The starting design is an antibody Fv that sits across several loops, strands and a short helical stretch of its target, a STAS domain-containing protein from Thiohalophilus sp.

Target sequence: MSVSSEQVNHGKECIIRIGDRLVYRLYREFRQAYTDCDPATELITVDLQNTRYIDSSALGMMLLLKKHARDNQRQIRMINVSDTILRAFEIVQLDTQFDISSSTTEKRQHAT

Starting design: VH: EVQLVQSGAEVKKPGASVKVSCKASGYTFTDYRMHWVRQAPGQGLEWMGRINPEDGLTNYAQKFQGRVTMTRDTSISTAYMELSRLRSDDTAVYYCARSGLDYWGQGTLVTVSS VL: QSVLTQPPSVSEAPRQRVTISCSGSSSNIGKSAVHWYQQLPGKAPKLLIYYNNQRPAGVSDRFSGSKSGTSASLAISGLQSEDEADYYCAAVDAKTLYWVFGGGTKLTVL

Folding the sequences together gives this model.
């Protein structure tokens, strides 16, 4: 699966795991993953552990997730972001709009 | 071990206010919202609202909007629920519960009588 | 009036099986997972079942949950006197994002 999801923390957290690429082709799968999170979800965690590439559509996809989270009283974080992907996020200024932790940062420890 | 320890029982007159505390330990306080649920004697559970300890944002059940204030002090890992303009039908045990409603405080009995 | 409907009481003999029903609507149980709480006399509620059918650590496999449509059920097998308690179902209403509860079911082990 290119996008998968799992409810954890007794239902308060929905983990969305992205495969190798976060690209426009995944738009519907990504949107379905977060809209299908249980209504009790308070935290959406986007896990990029296996992600090696994003394209320019990733900004728009993440902004739609941000709107969804605001409308449904949810927080978002991104975890396990590699240095390469973090640089890509910085270029499009995603890093200023989301709680992002790399695979080695202390923020990842708080999420799990 | 996750623990939520609440303040002691209160007796109040109608029209007064009450503020119940809930001290959390055994987890990162700011990672979980805190919910408040009450139970009138011999009755069921009623959700009152929640607070996000990280930023202090609240969501209240409509029934309590305008009378309830939920706050927190992150330096001591403590959440508070204040209910104002008390009336006799506010007599209940008030519980705090961590998000997911997975761990609950022991409850605080608030008795409102003239 | 509780948002979710449970029978006020159920009873059954020791070592037998009992079920407790929980009925809701399309905006709560129809769209949200169901959770169950055990409340022993004088105690706080304790999470018993979450996300329809999951047991937290330390909860016996004698307890099981299920959901179908807008209804849910808690089953307790091998009844013991220690199971005498009030049982509550809960869900989140998808429109309000409020937690809503059943009225509670008092279980008596005869």
């Amino acid at each position: 699966m290119s996008v998968s999801s799992e409810q954890v923390n007794h239902g308060k957290e929905c983990i969305i795991r992205i495969g190798d690429r976060l690209v426009y082709r995944l738009y519907r799968e990504f949107r379905q993953a977060y809209t299908d999170c249980d209504p009790a979800t308070e935290l959406i965690t986007v896990d990029l552990q296996n992600t090696r590439y994003i394209d320019s559509s990733a900004l728009g996809m993440m902004l739609l997730l941000k709107k969804h989270a605001r409308d449904n009283q949810r927080q978002i974080r991104m975890i396990n972001v590699s240095d390469t992907i973090l640089r890509a996020f910085e270029i499009v200024q995603l890093d200023t709009q989301f709680d992002i932790s790399s695979s080695t940062t202390e923020k990842r420890q708080h999420a799990t | 071990e996750v623990q939520l320890v609440q303040s002691g029982a209160e007796v109040k007159k109608p029209g007064a206010s009450v503020k119940v505390s809930c001290k959390a330990s055994g987890y990162t306080f700011t990672d979980y919202r805190m919910h408040w649920v009450r139970q009138a004697p011999g009755q069921g559970l009623e959700w009152m609202g929640r607070i996000n300890p990280e930023d202090g944002l609240t969501n209240y059940a409509q029934k309590f909007q305008g009378r309830v204030t939920m706050t927190r002090d992150t330096s001591i890992s403590t959440a508070y629920m204040e209910l104002s303009r008390l009336r006799s039908d506010d007599t209940a045990v008030y519980y705090c519960a961590r998000s997911g409603l997975d761990y609950w405080g022991q409850g605080t009995l608030v008795t409102v009588s003239s | 009036q509780s948002v979710l409907t449970q029978p006020p009481s159920v009873s059954e003999a020791p070592r037998q099986r009992v079920t407790i029903s929980c009925s809701g609507s399309s905006s709560n149980i129809g769209k949200s997972a169901v959770h169950w709480y055990q409340q022993l006399p004088g105690k706080a509620p304790k999470l018993l079942i979450y996300y329809n059918n999951q047991r937290p650590a330390g909860v016996s496999d004698r307890f099981s949950g299920s959901k179908s449509g807008t209804s849910a059920s808690l089953a307790i097998s091998g009844l013991q006197s220690e199971d005498e308690a009030d049982y509550y179902c809960a869900a989140v209403d998808a429109k309000t994002l409020y937690w809503v509860f059943g009225g509670g079911t008092k279980l008596t082990v005869l």

All structures and binding outcomes here are computational predictions, not measured results. Residues are numbered sequentially along each chain.

Heavy-chain Arg33 and His35 engage target Glu42, while heavy-chain Tyr32 lies against target Asn9 and Lys12. Light-chain loops cover target Asp38 to Ala40 and reach Asn72 and Gln73. Both chains meet around target His10. Each trial mutates the best design so far, called the parent.

## Trial 1: heavy-chain p.Tyr32Arg

Heavy-chain Tyr32, in CDR-H1, hydrogen-bonds to target Asn9 and rests against Asn9 and Lys12. If p.Tyr32Arg is tested, it should come out behind the parent. No reliable pose emerges, but losing the ring and bringing a positive charge near target Lys12 are both plausible costs.

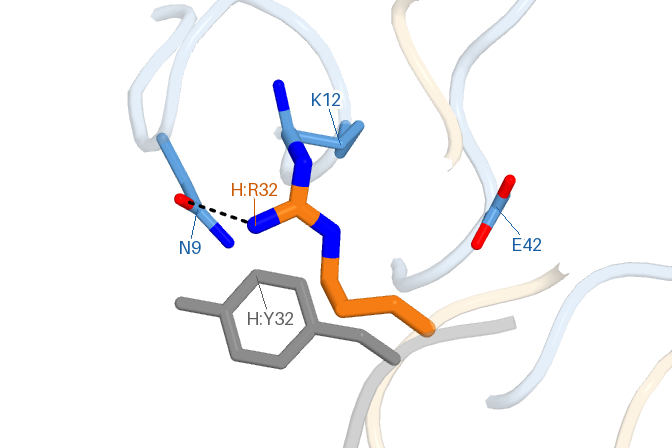
Heavy-chain p.Tyr32Arg near target Asn9, Lys12 and Glu42, with the old side chain gray, the new one orange and target residues blue. Each close-up shows one of several predicted models, with close polar atoms joined by dashes; the text follows the consensus of the predictions, so the two can differ.

## Trial 2: light-chain p.Ala33Asn

Light-chain Ala33, in CDR-L1, makes a backbone hydrogen bond to target Asp38. For the p.Ala33Asn variant, the predicted affinity declines. Its placement is uncertain. A backbone bond needs no polar side chain, and the larger asparagine may simply crowd the loop.

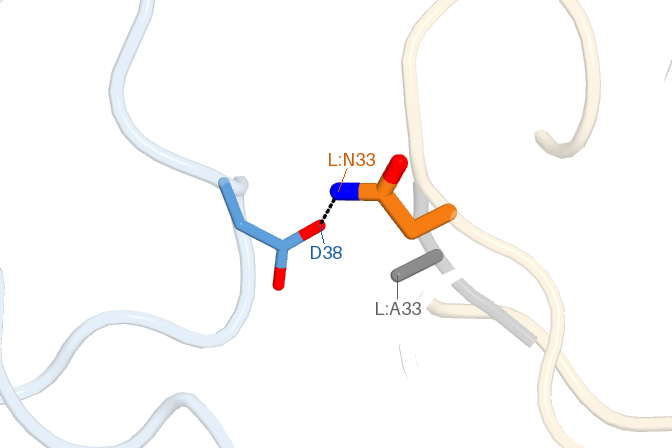
Light-chain p.Ala33Asn beside target Asp38.

## Trial 3: light-chain p.Ser32Leu

Light-chain Ser32, also in CDR-L1, sits against target Pro39. Introduced into this binder, p.Ser32Leu is a predicted setback for binding. The model cannot place the variant with confidence. Although leucine is a reasonable chemical partner for proline, this spot may have room only for something small.

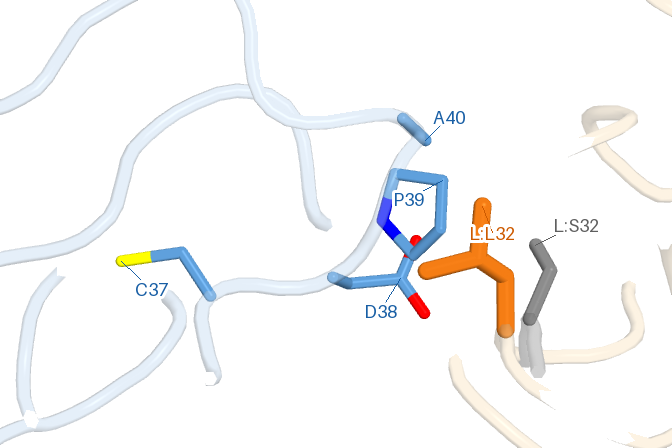
Light-chain p.Ser32Leu, laid onto the parent's pose, near target Asp38, Pro39 and Ala40.

## Trial 4: light-chain p.Tyr50Phe

Light-chain Tyr50 is a framework residue that leans on target His10. The p.Tyr50Phe variant is flagged in the prediction as probably looser than the parent, and it has no dependable pose. Only the hydroxyl is removed, which suggests that this group matters, though the parent's contacts do not show why.

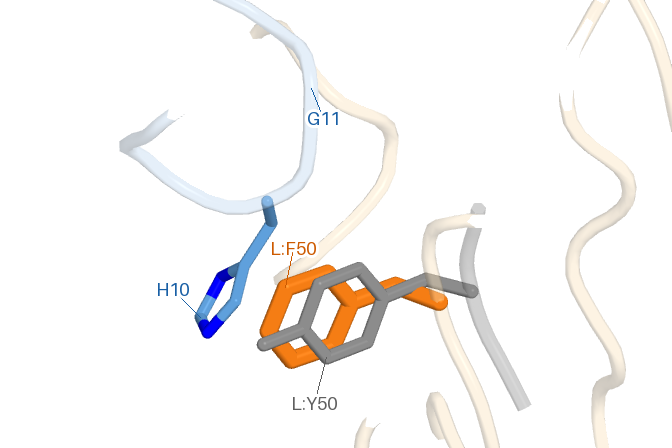
Light-chain p.Tyr50Phe beside target His10 and Gly11.

## Trial 5: light-chain p.His35Asn + p.Tyr51Glu

Light-chain His35, in CDR-L1, grazes target His10, while light-chain Tyr51, in CDR-L2, lies against target Gln7 and Asp38. The takeaway for p.His35Asn + p.Tyr51Glu is that modelled binding deteriorates. The new contacts are unresolved. A glutamate near target Asp38 could be repelled, but the two mutations cannot be judged separately.

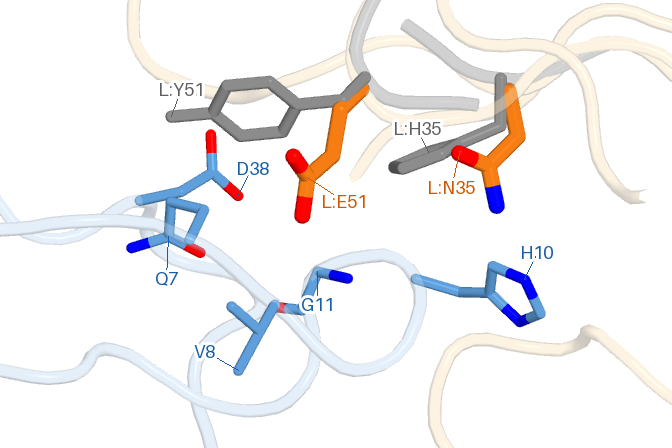
Light-chain p.His35Asn + p.Tyr51Glu, laid onto the parent's pose, near target Gln7, His10 and Asp38.

## Trial 6: heavy-chain p.Asp31Gly + light-chain p.Tyr51Phe

Heavy-chain Asp31, in CDR-H1, hydrogen-bonds through its backbone to target Lys12, and light-chain Tyr51 contacts target Gln7 and Asp38. Relative to the parent, p.Asp31Gly + p.Tyr51Phe strengthens the predicted association, and both mutations are carried forward.

The glycine keeps the backbone bond. The phenylalanine keeps the ring's contacts and adds target Gly11, while heavy-chain Asn52 gains a hydrogen bond to target Gln75. A more pliable loop or a better seated ring could be responsible, but neither is tested alone.

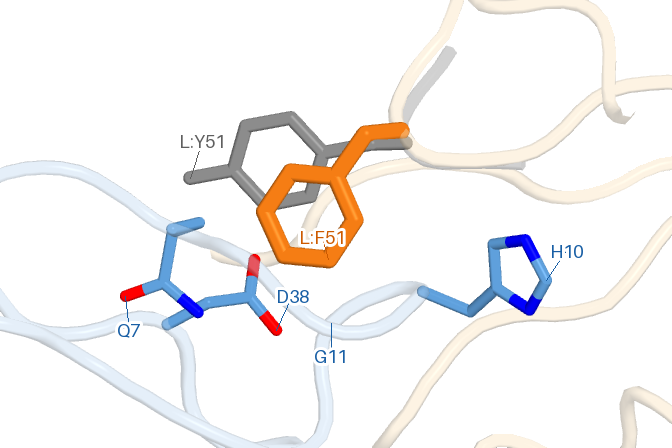
Light-chain p.Tyr51Phe among target Gln7, His10, Gly11 and Asp38.

## Trial 7: light-chain p.Leu97Gly

Light-chain Leu97, in CDR-L3, rests on target Asn72 and Gln73. If p.Leu97Gly is tested, it is expected to fall far behind the parent. No trustworthy pose is found. Glycine removes the whole side chain, probably sacrificing packing and loosening the loop.

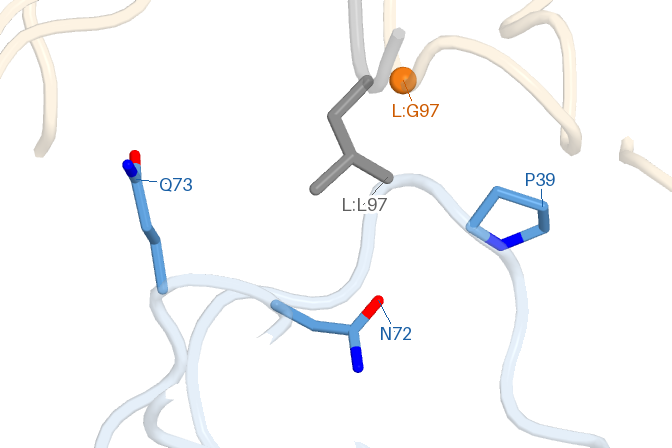
Light-chain p.Leu97Gly near target Pro39, Asn72 and Gln73.

## Trial 8: heavy-chain p.Ser99Phe

Heavy-chain Ser99, in CDR-H3, contacts target Lys12. For the p.Ser99Phe variant, the computed affinity improves, and it becomes the parent.

The ring reaches target Asn9, Lys12, Glu42 and Leu43, apparently filling space that serine leaves open. Nearby contacts rearrange. Heavy-chain Gly100 takes over from Gly31 in making a backbone bond to target Lys12, and heavy-chain Thr30 gains one to target Gln75. Heavy-chain Tyr32 leaves target Lys12, and heavy-chain Asp102 loses its hydrogen bond to target His10.

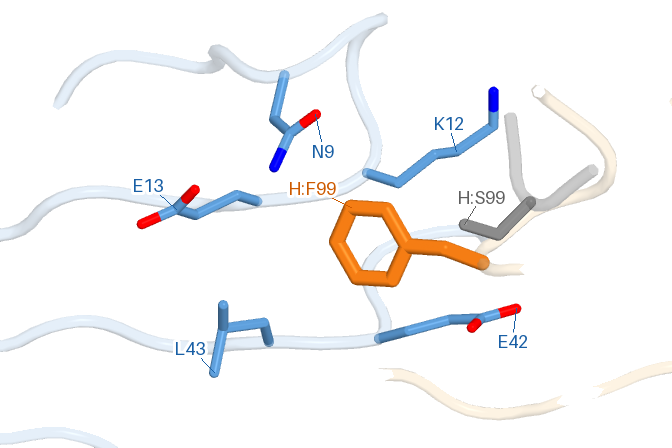
Heavy-chain p.Ser99Phe among target Asn9, Lys12, Glu13, Glu42 and Leu43.

## Trial 9: light-chain p.Ala94Ile

Light-chain Ala94, in CDR-L3, touches target Pro39. Introduced into this binder, p.Ala94Ile is a setback for modelled binding. Isoleucine meets the same proline and finds no new partner, while light-chain Phe51 loses target Gln7. The extra bulk may nudge the light chain out of position.

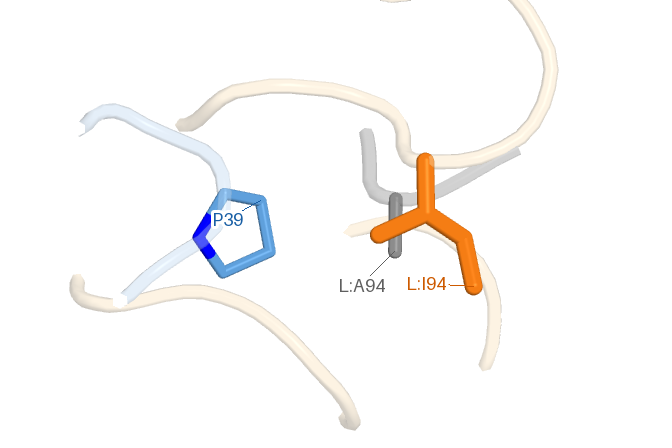
Light-chain p.Ala94Ile beside target Pro39.

## Trial 10: heavy-chain p.Asn52Arg

Heavy-chain Asn52, in CDR-H2, lies against target Gln75 and hydrogen-bonds to it. The prediction flags p.Asn52Arg as probably much looser than the parent. Arginine still touches target Gln75 but bonds to the backbone of target Arg74 instead. Heavy-chain Arg50 loses its bond to target Gln73, and heavy-chain Tyr103 leaves target His10, so the long side chain seems to disturb the wider fit.

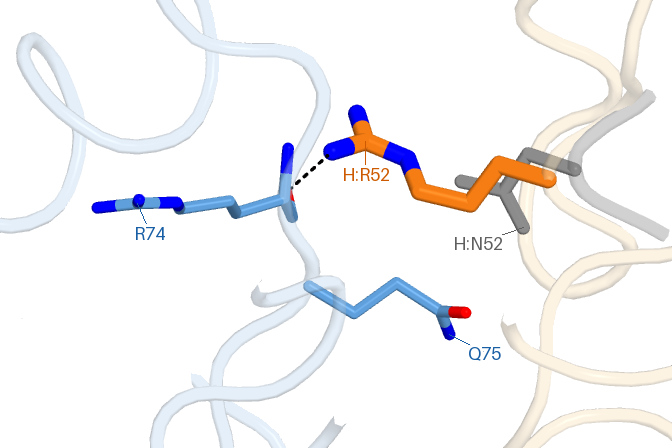
Heavy-chain p.Asn52Arg beside target Arg74 and Gln75.

## Trial 11: heavy-chain p.Tyr32Val

In the current parent, heavy-chain Tyr32 only brushes target Asn9, Gln75 and Arg77. The takeaway for p.Tyr32Val is that predicted binding deteriorates sharply. Valine retains just a faint contact with target Gln75. Such light contacts do not explain so large a loss. Together with the arginine result, it suggests that the ring may support the shape of CDR-H1.

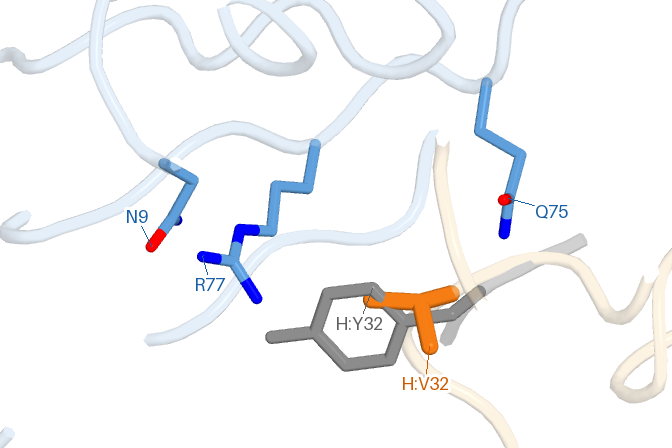
Heavy-chain p.Tyr32Val near target Asn9, Gln75 and Arg77.

## Trial 12: heavy-chain p.Phe99Leu + p.Gly100Asn

Heavy-chain Phe99 nestles among target Asn9, Lys12, Glu42 and Leu43, and heavy-chain Gly100 makes backbone bonds to target Lys12 and Glu42. Relative to the parent, p.Phe99Leu + p.Gly100Asn greatly weakens the computed association. The pose is uncertain. Leucine may fill the site less well, or asparagine may distort a turn suited to glycine, and the trial cannot separate these effects.

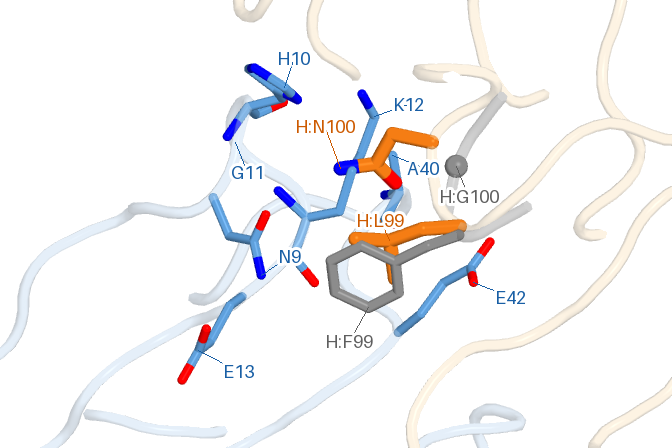
Heavy-chain p.Phe99Leu + p.Gly100Asn, laid onto the parent's pose, near target Asn9, Lys12, Glu13 and Glu42.

## Trial 13: heavy-chain p.Arg33Ile

Heavy-chain Arg33, in CDR-H1, lies along target Glu42 and Gln73 and hydrogen-bonds to the latter's backbone. If p.Arg33Ile is tested, it is predicted to come out far ahead of the parent, and it is carried forward.

Isoleucine fits against target Glu42 and Gln75, and light-chain Ser32 gains a hydrogen bond to target Asp38. Target Gln73 loses its bond with heavy-chain Arg50 and its contact with light-chain Leu97. The starting salt bridge between heavy-chain Arg33 and target Glu42 is already absent in the parent, so isoleucine may supply packing without the cost of burying a poorly paired charge.

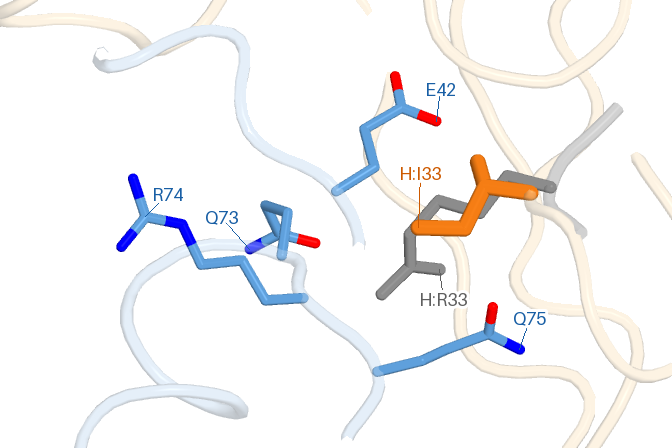
Heavy-chain p.Arg33Ile among target Glu42, Gln73, Arg74 and Gln75.

## Trial 14: heavy-chain p.Phe99Gly

Heavy-chain Phe99 now contacts target Asn9, Lys12, Glu13, Glu42 and Leu43. For the p.Phe99Gly variant, the predicted affinity declines.

The new glycine replaces heavy-chain Gly100 in the backbone bond to target Lys12. That lysine regains heavy-chain Tyr32, loses light-chain Trp99 and sits near the like charge of heavy-chain Arg98. Heavy-chain Asp102 bonds to target His10 again, but heavy-chain Tyr103 loses contact there. The recovered contacts apparently cannot replace the ring's packing.

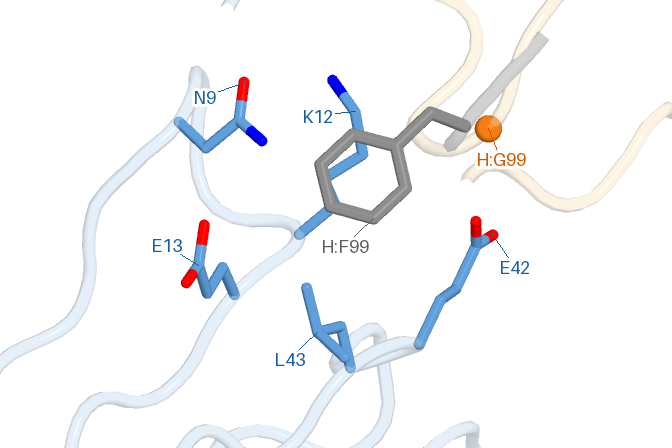
Heavy-chain p.Phe99Gly among target Asn9, Lys12, Glu13, Glu42 and Leu43.

## Trial 15: heavy-chain p.Leu57Ile

Heavy-chain Leu57, in CDR-H2, just skims target Arg70. Introduced into this binder, p.Leu57Ile is about neutral for predicted binding, and the parent is retained. Isoleucine makes no consistent target contact, so this peripheral position probably contributes little with either side chain.

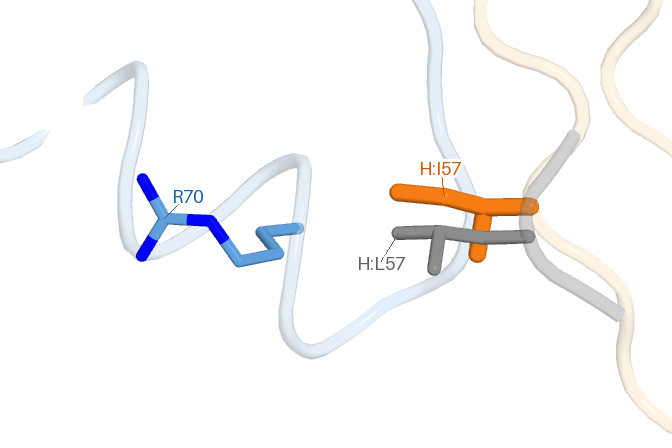
Heavy-chain p.Leu57Ile near target Arg70.

## Trial 16: heavy-chain p.Glu54Trp + p.Asp102Ser

Heavy-chain Glu54, in CDR-H2, rests on target His110, and heavy-chain Asp102, in CDR-H3, on target His10. The model flags p.Glu54Trp + p.Asp102Ser as probably far looser than the parent. Tryptophan only grazes target Gln75, and serine hardly reaches target His10. Two pairings of an acid with a histidine disappear together, and either or both could account for the loss.

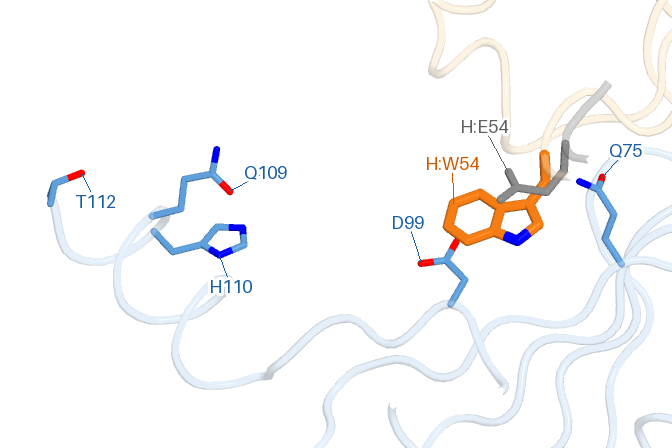
Heavy-chain p.Glu54Trp near target Gln75, Gln109 and His110.

## Trial 17: light-chain p.Leu97Glu

Light-chain Leu97 now sits against target Asn72. The takeaway for p.Leu97Glu is that computed binding deteriorates severely. Glutamate makes only glancing contact with target Asp71 and Asn72, and heavy-chain Asp102 and Tyr103 both lose target His10. Repulsion from target Asp71 may contribute, but since glycine also fares badly, loss of leucine's nonpolar bulk is the likelier shared cause.

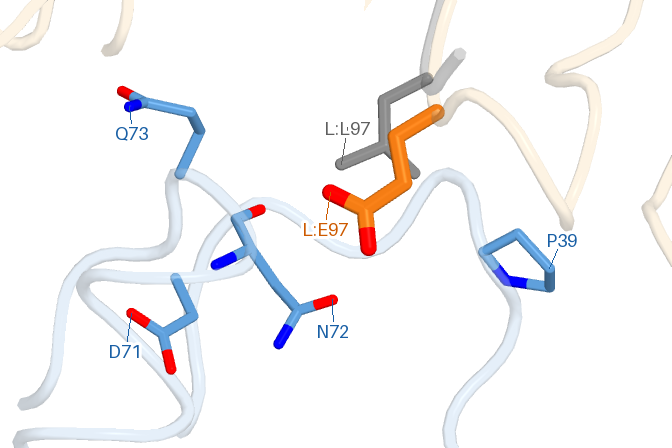
Light-chain p.Leu97Glu near target Pro39, Asp71, Asn72 and Gln73.

## The resulting design and what the target wants

The best design is the one from trial 13, predicted to bind far better than the start. It carries heavy-chain p.Asp31Gly + p.Arg33Ile + p.Ser99Phe and light-chain p.Tyr51Phe, and its interface is modelled with confidence.

Final design: VH: EVQLVQSGAEVKKPGASVKVSCKASGYTFTGYIMHWVRQAPGQGLEWMGRINPEDGLTNYAQKFQGRVTMTRDTSISTAYMELSRLRSDDTAVYYCARFGLDYWGQGTLVTVSS VL: QSVLTQPPSVSEAPRQRVTISCSGSSSNIGKSAVHWYQQLPGKAPKLLIYFNNQRPAGVSDRFSGSKSGTSASLAISGLQSEDEADYYCAAVDAKTLYWVFGGGTKLTVL

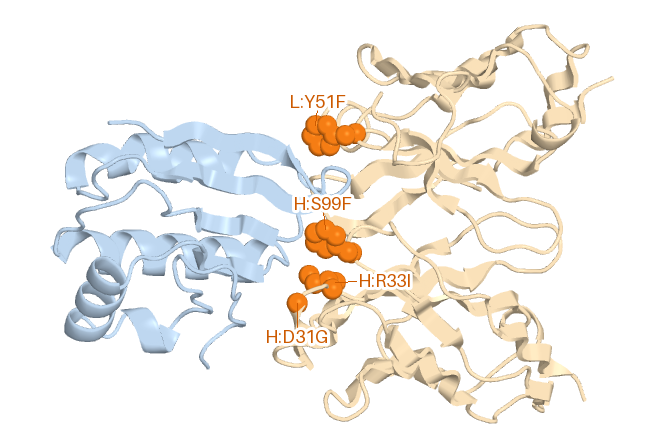
The whole final complex, with the target pale blue, the binder pale orange and side chains that differ from the start as orange spheres.

Although this target surface is largely polar, the predictions favor well-fitted nonpolar side chains surrounded by hydrogen bonds, many from the backbone. In the heavy chain, that means phenylalanine at 99 against target Lys12, Glu42 and their neighbors, isoleucine at 33 against target Glu42 and Gln75, asparagine at 52 bonded to target Gln75, and tyrosine at 32. Heavy-chain glycines at 31 and 100 and acids at 54 and 102 also belong to the favored design, though the evidence comes only from paired mutations.

In the light chain, the predictions favor small residues at 32, 33 and 94 around target Asp38 and Pro39, tyrosine at 50 against target His10, and leucine at 97 against target Asn72. Paired trials suggest keeping an aromatic ring at light-chain 51. The predictions argue against adding bulk around target Asp38 and Pro39, stripping the side chain from heavy-chain 99 or light-chain 97, and placing arginine at heavy-chain 32 or 52 or glutamate at light-chain 97.